Designing a nanobody against Blc

A tryptophan on a strand of Blc, a bacterial outer membrane lipoprotein, marks the site studied here, with polar loops and a short helical stretch nearby. The structures and changes in binding that follow are all predictions, not measurements.

Target sequence: MKVILMILAAVMSTSCATTEFSKTVDYVDINRFMKKWYVIAGRLTFMESGAYNAVEVYTWNNQEDRIDIDFTLIKDSFEGKKKSIPQKGWIENTQTNAHWKVSPFWPLKFNYLVIDLAEDYSWTVIGVPGQEWIWIMSADWKMNDETLNMIIKRVSEMGYSVENIKRVPQQW

Starting nanobody: QVQLVESGGGLVQAEGSLRLSCLVSGDTRGIIEMGWYRQAPGKQREFVARILVLRKIEYADSVRGRFTISKDNSKKTLYLQMGSLQPEDTAVYYCRLGGVRDYWGQGTQVTVSS

Backbone model:
């Protein structure tokens, strides 16, 4: 009897990798969100490795009813090569505007979640359901450690993984 | 770089109808609002109707239920269907695009006779 219960508890504890994170902010005003965002810190994708001066610019595409995303970075140093990763976004949940499908190229799409957002839109946190990646972004390329640590604490309290978050160097 | 050309104004009797058109040329990326404003003689320019991002539509209270705004992206045209027109609707009507920059059309005169 007792051994069976221990085996069941161990099996359940190893399945957390299938749990999707689904929390977002209640509402995003798209008009205010369509701007330049400096990537301050994150756990970035392989395509974004070695990023310096990483910036995301969101522009509304009135003709196609979508978000045009211009992500740029400089590779491996401030003197490195500029890399551009254009993407397209579509708002998945129009009640919140906080869940998008984002495509770097056809047919790839991934879920993009606005998981935290300052009331004045000065900073935001982007995540994905699998929690593999996170982007902490700001309207200003300078963010002090106190503010960054506060944001990381908020995200951790939501249950999103904050392991291995690194600053992205920004100098403008 | 965006140009707006309005048409469809004219003289109409009270309770009549008109449809205004605004032909849009150029690159509209960054535009978050497409709408109509009007200015009667001796009055300030006032909001009439607009389409926001995600096709959210707003009307001034004075025209709600009588006017219908729409757009046709394939024709690059913004429309204002005006019904149940009254003499107080007499004004110059302007097409406006708003966003990263503001663009205004030249205006088209609408005159409603009693």
């Amino acid at each position: 009897m007792k051994v069976i219960l221990m085996i069941l508890a161990a099996v359940m504890s190893t399945s957390c990798a299938t749990t999707e994170f689904s929390k977002t902010v209640d509402y995003v005003d798209i008009n205010r969100f369509m701007k330049k965002w400096y990537v301050i810190a994150g756990r970035l994708t392989f395509m974004e490795s070695g990023a310096y001066n990483a910036v995301e610019v969101y522009t509304w595409n009135n003709q196609e009813d979508r978000i045009d995303i211009d992500f740029t970075l400089i590779k491996d140093s401030f003197e490195g090569k500029k890399k551009s990763i254009p993407q397209k976004g579509w708002i998945e949940n129009t009640q919140t505007n906080a869940h998008w499908k984002v495509s770097p190229f056809w047919p790839l799409k991934f879920n993009y979640l606005v998981i935290d957002l300052a009331e004045d839109y000065s900073w935001t946190v982007i995540g994905v359901p699998g929690q593999e990646w996170i982007w902490i972004m700001s309207a200003d390329w300078k963010m002090n450690d106190e503010t960054l640590n506060m944001i990381i604490k908020r995200v951790s309290e939501m249950g999103y993984s904050v392991e291995n978050i690194k600053r992205v160097p920004q100098q403008w | 770089q965006v140009q707006l050309v309005e048409s469809g104004g004219g003289l109409v009797q009270a309770e009549g109808s008109l449809r205004l058109s605004c032909l849009v040329s150029g690159d509209t990326r960054g535009i978050i609002e497409m709408g109509w404003y009007r200015q009667a003689p001796g009055k300030q320019r006032e909001f009439v109707a607009r389409i926001l991002v995600l096709r959210k539509i707003e009307y001034a209270d004075s025209v709600r239920g009588r006017f219908t705004i729409s757009k046709d992206n394939s024709k690059k045209t913004l429309y204002l269907q005006m019904g149940s027109l009254q003499p107080e609707d007499t004004a110059v009507y302007y097409c406006r695009l708003g966003g990263v920059r503001d663009y205004w059309g030249q205006g088209t005169q609408v005159t409603v006779s009693s």

Numbering runs sequentially along each chain, without an antibody scheme, and substitutions are always in the binder. At the start, its CDR1 loop touches target Asn31, Trp60 and Asn61. CDR2 rests against target Ile30, Trp60 and Ile91 and forms a salt bridge to Asp65, while the framework reaches target Asn62 and Gln63. Each variant is built on the best design so far and compared with it.

1. Problem: What does p.Ile31Leu + p.Val53Phe + p.Arg55Lys do, across CDR1 and CDR2? Solution: Predicted binding is greatly reduced, and the starting design stays. No reliable complex emerges. Phenylalanine may crowd the spot where valine meets target Ile30 and Trp60, or lysine may pair less well with target Asp65, but the causes cannot be separated.

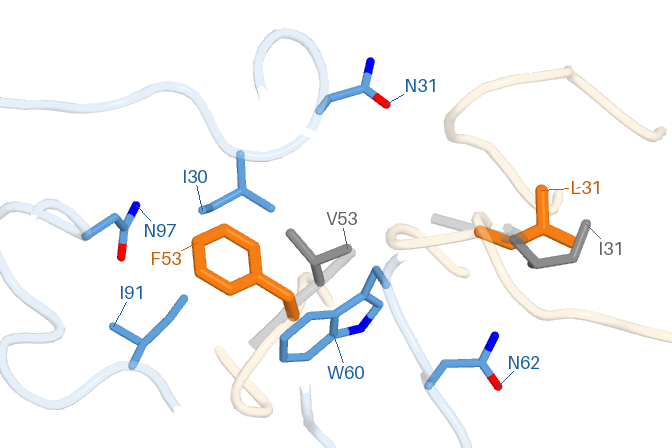
Binder p.Val53Phe + p.Ile31Leu near target Ile30, Trp60 and Asn62, with old side chains gray, new ones orange and target residues blue. Throughout, dashed lines are the polar contacts of just the one model drawn; the discussion ignores those that don't recur across predictions.

2. Problem: How does p.Thr28Ser + p.Ile32Phe + p.Leu54Met fare? Solution: Predicted binding is essentially unchanged, so nothing is kept. Binder Phe32 extends beyond target Asn31 to Met34 and Trp60, and binder Met54 adds target Thr94 to leucine's partners, Trp60 and Ile91. Binder Ser28 makes only glancing contact. Touching more surface brings no net gain here.

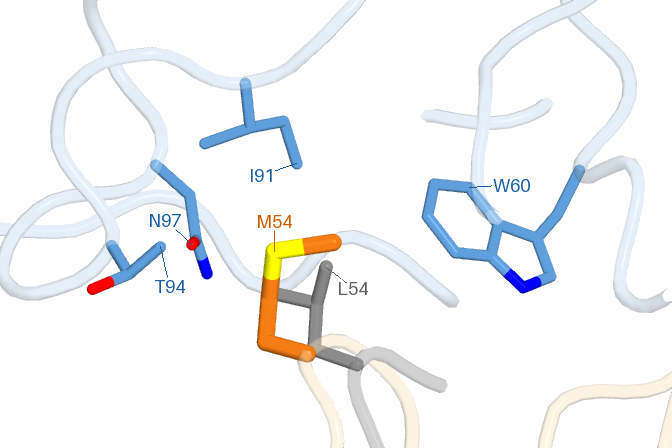
Binder p.Leu54Met beside target Trp60, Ile91 and Thr94.

3. Problem: What follows from p.Arg29Glu + p.Ile31Leu + p.Leu54Asp? Solution: Predicted binding is sharply reduced, and the variant is dropped. The model cannot place it with confidence. Binder position 29, previously against target Asn61, turns negative near target Asp68, while position 54 brings charge to the hydrophobic Trp60 and Ile91. Either could be costly.

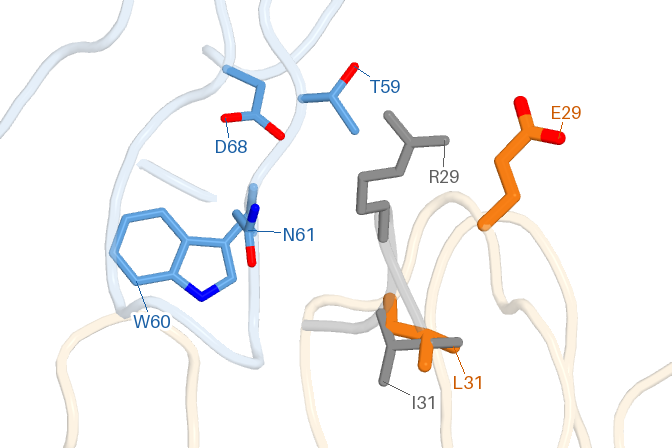
Binder p.Arg29Glu + p.Ile31Leu, laid onto the earlier pose, near target Trp60, Asn61 and Asp68.

4. Problem: What happens in CDR2 with p.Val53Pro + p.Lys56Arg? Solution: Predicted binding is improved, and both substitutions are carried forward. Proline keeps valine's contact with target Ile30 and Trp60 and may stiffen the loop. Arginine brushes target Tyr27, where lysine had no stable partner, and binder Lys71 gains a hydrogen bond to the backbone of target Asn62. Neither substitution can take sole credit.

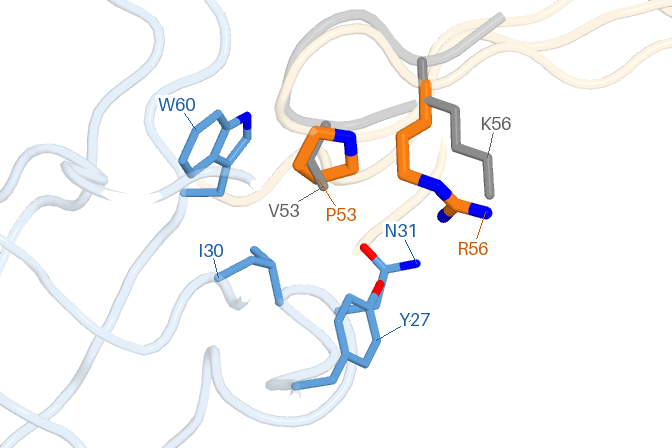
Binder p.Val53Pro + p.Lys56Arg with target Tyr27, Ile30 and Trp60.

5. Problem: How does p.Thr28Phe + p.Ile32Val + p.Leu54Gln + p.Val100Asn, spanning all three CDRs, compare? Solution: Predicted binding is improved, making this the best design so far. Binder Gln54 lies against target Trp90, Ile91 and Thr94 and hydrogen-bonds to the backbone of Asp65 and Ile91, which leucine's side chain cannot do. Binder Arg56 now engages target Thr94, and Phe28 rests on target Asn62 and Gln63. Binder Val32 keeps target Asn31 and Trp60 but loses Met34, while binder Asn100 grazes Asn31. Glutamine is a plausible contributor, though it is not tested alone.

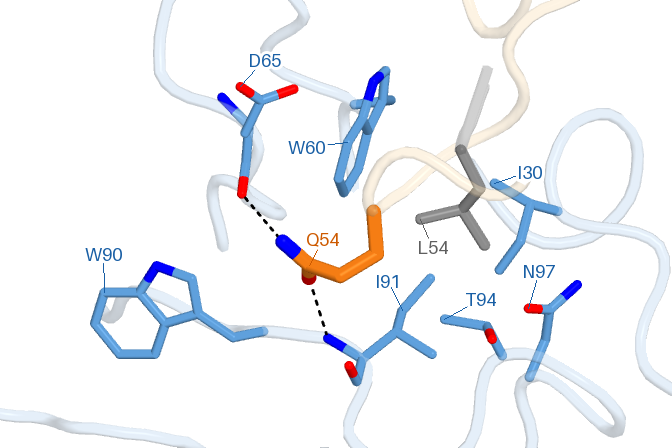
Binder p.Leu54Gln among target Asp65, Trp90, Ile91 and Thr94.

6. Problem: What comes of p.Ile31Ala + p.Gly99Ala, in CDR1 and CDR3? Solution: Predicted binding is reduced, and variant 5 stands. Both positions keep their backbone hydrogen bonds, to target Asn62 and Asn31 respectively, and Ala31 adds one to target Trp60. However, binder Gly30 loses its backbone pairing with Trp60, and Gln54 leaves target Trp90. A shift in the loops may outweigh the new contacts.

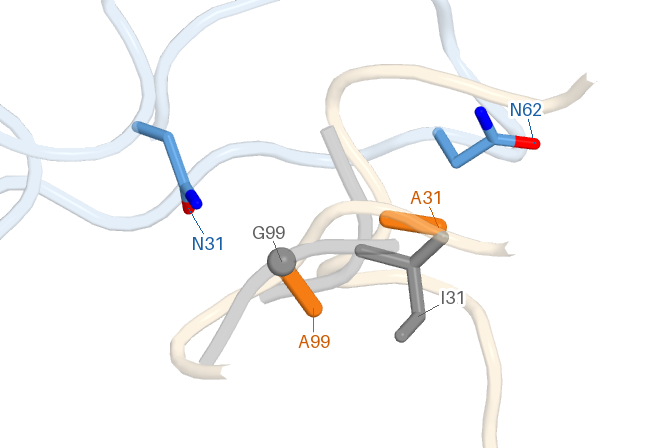
Binder p.Ile31Ala + p.Gly99Ala near target Asn31 and Asn62.

7. Problem: What is the effect of p.Phe28Thr + p.Arg101Thr + p.Asp102Glu? Solution: Predicted binding is greatly improved, and all three substitutions are kept. The restored threonine only skims target Asn62 and Gln63, where phenylalanine sat closely, and CDR3 positions 101 and 102 have no lasting target contact before or after. The contacts do not explain the gain.

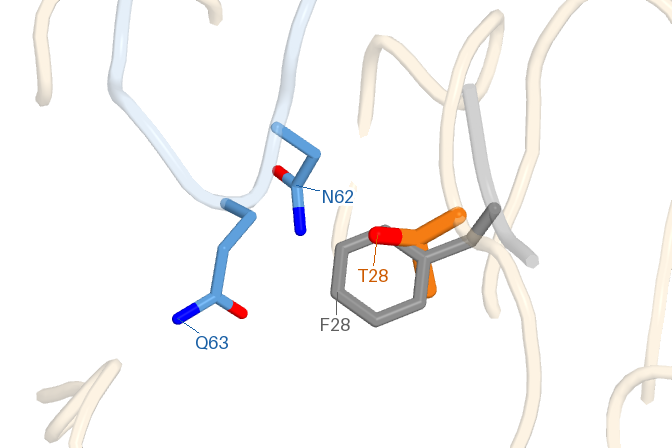
Binder p.Phe28Thr beside target Asn62 and Gln63.

8. Problem: Where does p.Thr28Gln + p.Arg56Leu lead? Solution: Predicted binding is much reduced, so variant 7 remains the best design so far. Binder Gln28 gains hydrogen bonds to target Asn62 and Gln63, but Leu56 gives up arginine's contact with target Thr94. Binder Gln54 also loses target Trp90 and its bonds to the target backbone. The CDR2 losses probably outweigh the CDR1 gains.

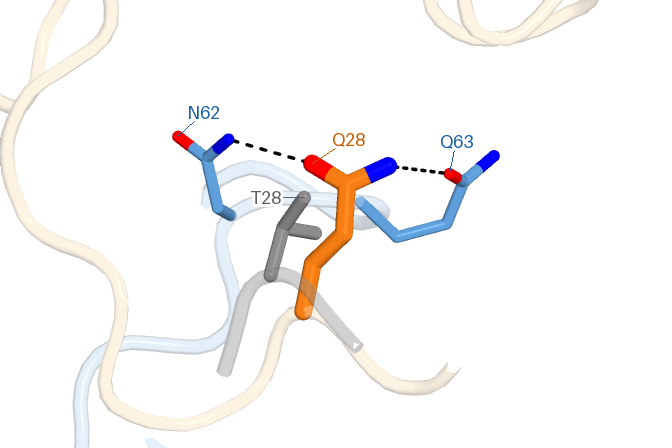
Binder p.Thr28Gln beside target Asn62 and Gln63.

9. Problem: What about p.Ile31Glu + p.Pro53Glu + p.Arg56Tyr + p.Gly99Ile? Solution: Predicted binding is heavily reduced, and the variant is set aside. With no trustworthy structure, explanations are tentative. Glutamate at 53 puts charge where proline met the nonpolar target Ile30 and Trp60, and isoleucine at 99 adds bulk where glycine's backbone bonded to target Asn31.

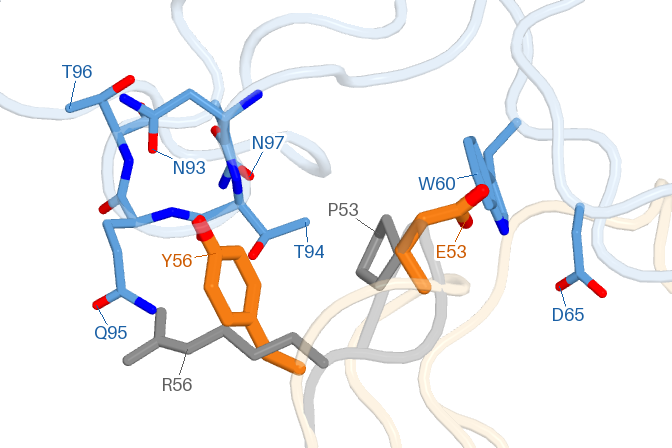
Binder p.Pro53Glu + p.Arg56Tyr, laid onto the earlier pose, near target Trp60, Asp65 and Thr94.

10. Problem: How does the binder respond to p.Pro53Ile + p.Gln54Val + p.Arg55Gly + p.Asn100Phe? Solution: Predicted binding is far reduced, and none of these is retained. The complex is too uncertain to read. Valine cannot supply glutamine's side-chain hydrogen bonds, and glycine cannot form the salt bridge to target Asp65, so CDR2 probably loses much of its hold.

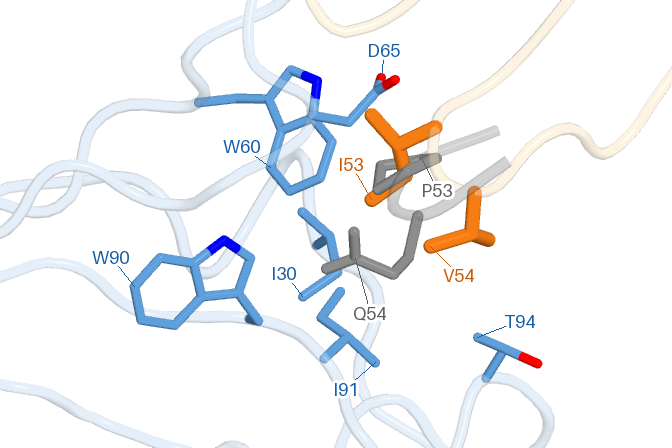
Binder p.Gln54Val + p.Pro53Ile near target Trp60, Asp65, Trp90 and Ile91.

11. Problem: What does p.Val32Ala + p.Pro53Ala change? Solution: Predicted binding is reduced, leaving variant 7 ahead. Binder Ala53 still meets target Ile30 and Trp60, but Ala32 reaches only Trp60. Target Asn31 loses both that neighbour and its hydrogen bond with binder Gly99. Despite gains elsewhere, the smaller side chains may fill this patch less well.

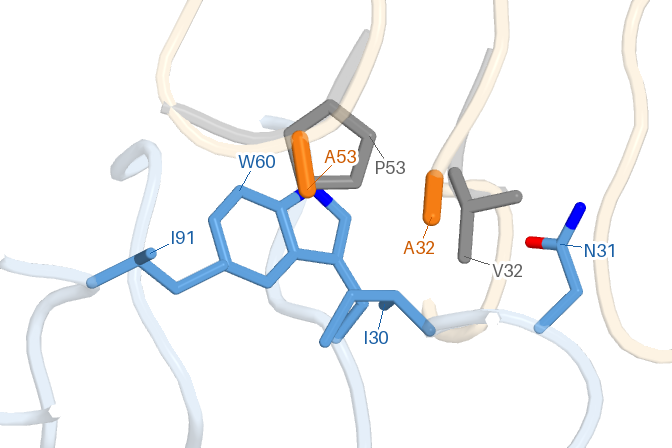
Binder p.Pro53Ala + p.Val32Ala with target Ile30, Asn31 and Trp60.

12. Problem: What results from p.Arg29Ile + p.Gly30Lys + p.Pro53Ala + p.Gly99Ser? Solution: Predicted binding is steeply reduced, and the variant is discarded. No dependable binding position appears. Binder Arg29 had lain against target Thr59 and paired with Asp68, a salt bridge isoleucine cannot make. Lysine may also disturb the close backbone pairing of binder Gly30 with target Trp60.

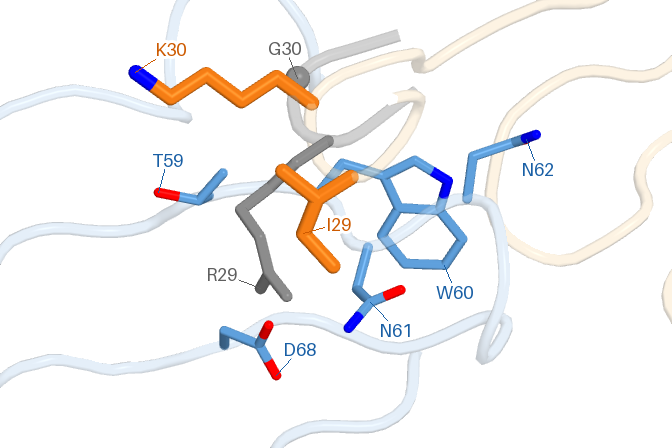
Binder p.Arg29Ile + p.Gly30Lys, laid onto the earlier pose, near target Thr59, Trp60 and Asp68.

13. Problem: How does p.Val32Ile + p.Pro53Ile + p.Arg55Asn perform? Solution: Predicted binding is greatly reduced, so variant 7 holds. Both isoleucines keep their predecessors' partners, but the short, neutral Asn55 loses target Asp65. Binder Gln54 also loses target Trp90 and its bonds to the target backbone, suggesting that these neighbouring CDR2 residues work together.

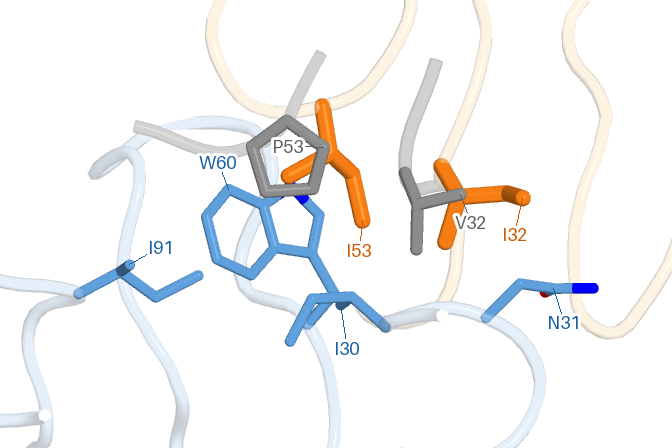
Binder p.Pro53Ile + p.Val32Ile with target Ile30, Asn31 and Trp60.

14. Problem: What happens with p.Arg29Gln + p.Arg55Glu + p.Gly99Ala? Solution: Predicted binding is severely reduced, and the variant is not kept. Its placement is unreliable. The arginines that paired with target Asp68 and Asp65 are both gone, and glutamate at 55 would be expected to repel Asp65.

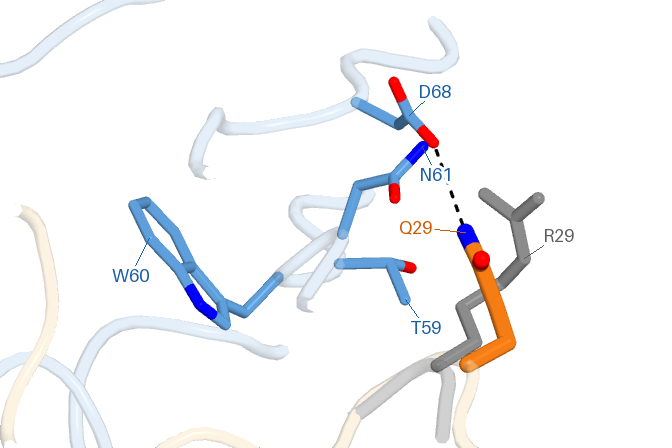
Binder p.Arg29Gln near target Thr59, Asn61 and Asp68.

15. Problem: What does p.Arg55Met + p.Arg56Tyr do to CDR2? Solution: Predicted binding is strongly reduced, and variant 7 stays. Methionine is long but uncharged and only brushes target Asp65, while tyrosine loses target Thr94 and finds no stable partner. Binder Gln54 keeps its hydrogen bonds, which points to the missing arginines as the likely cost.

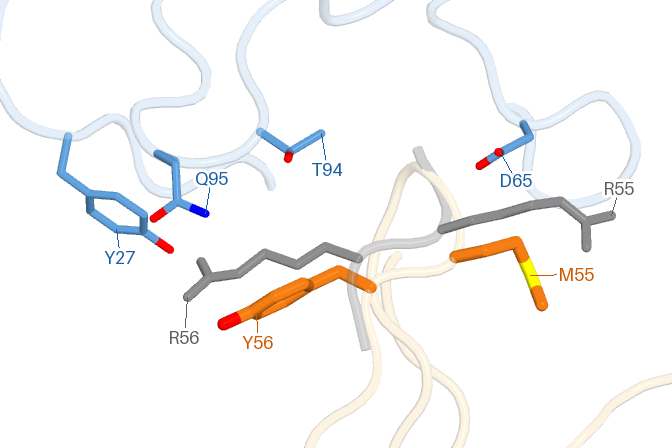
Binder p.Arg56Tyr + p.Arg55Met near target Tyr27, Asp65 and Thr94.

16. Problem: How does p.Arg29Lys + p.Gly30Arg + p.Pro53Ile + p.Gly99Met compare? Solution: Predicted binding is again much reduced, and nothing is carried forward. No convincing complex forms. Lysine preserves the positive charge facing target Asp68, but long side chains replace glycines whose backbones bonded to target Trp60 and Asn31. Crowding is plausible, as is a cost from losing proline.

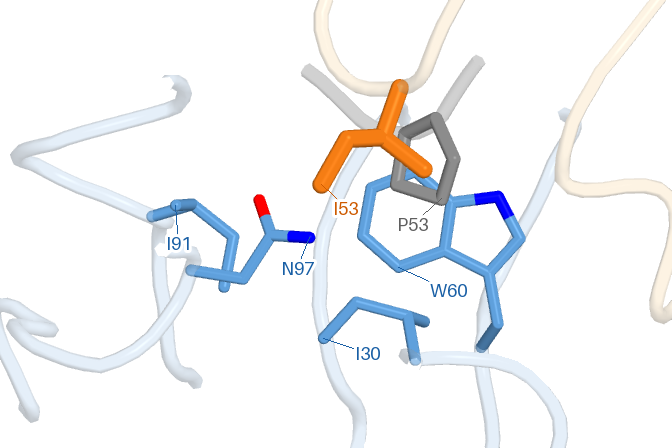
Binder p.Pro53Ile near target Ile30, Trp60 and Ile91.

The best design overall is variant 7, with a confidently modelled interface and predicted binding greatly improved over the start. It carries p.Ile32Val + p.Val53Pro + p.Leu54Gln + p.Lys56Arg + p.Val100Asn + p.Arg101Thr + p.Asp102Glu.

Final nanobody: QVQLVESGGGLVQAEGSLRLSCLVSGDTRGIVEMGWYRQAPGKQREFVARILPQRRIEYADSVRGRFTISKDNSKKTLYLQMGSLQPEDTAVYYCRLGGNTEYWGQGTQVTVSS

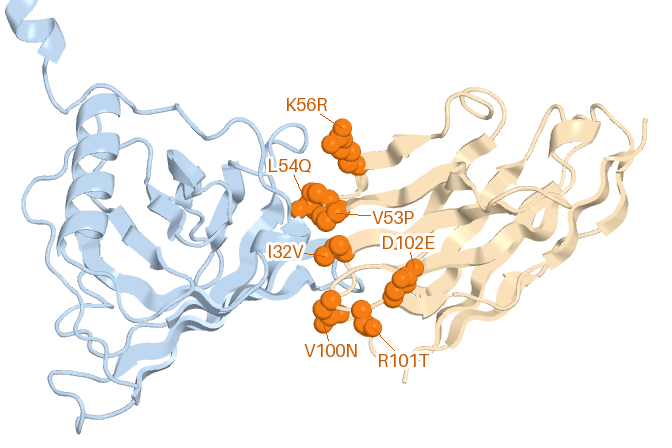
The final complex, with the target pale blue, the binder pale orange and side chains that differ from the start as orange spheres.

Since substitutions always come in groups, the lessons for single positions are inferences. The predictions favor compact nonpolar side chains around target Trp60, namely binder Val32 and Pro53, together with glycines at 30 and 99 whose backbones bond to target Trp60 and Asn31. They favor Gln54 for hydrogen bonding to the target backbone near Ile91, and Arg56 against target Thr94. Binder Arg29 and Arg55 complement target Asp68 and Asp65, and every variant replacing either has greatly reduced predicted binding. Framework Lys71 and Asn73, never varied, add polar contacts to target Asn62, Gln63 and Asp65.

The predictions argue against removing those arginines, placing acidic residues near the target's aspartates or its hydrophobic patch, enlarging the two glycines, or trimming positions 32 and 53 together to alanine.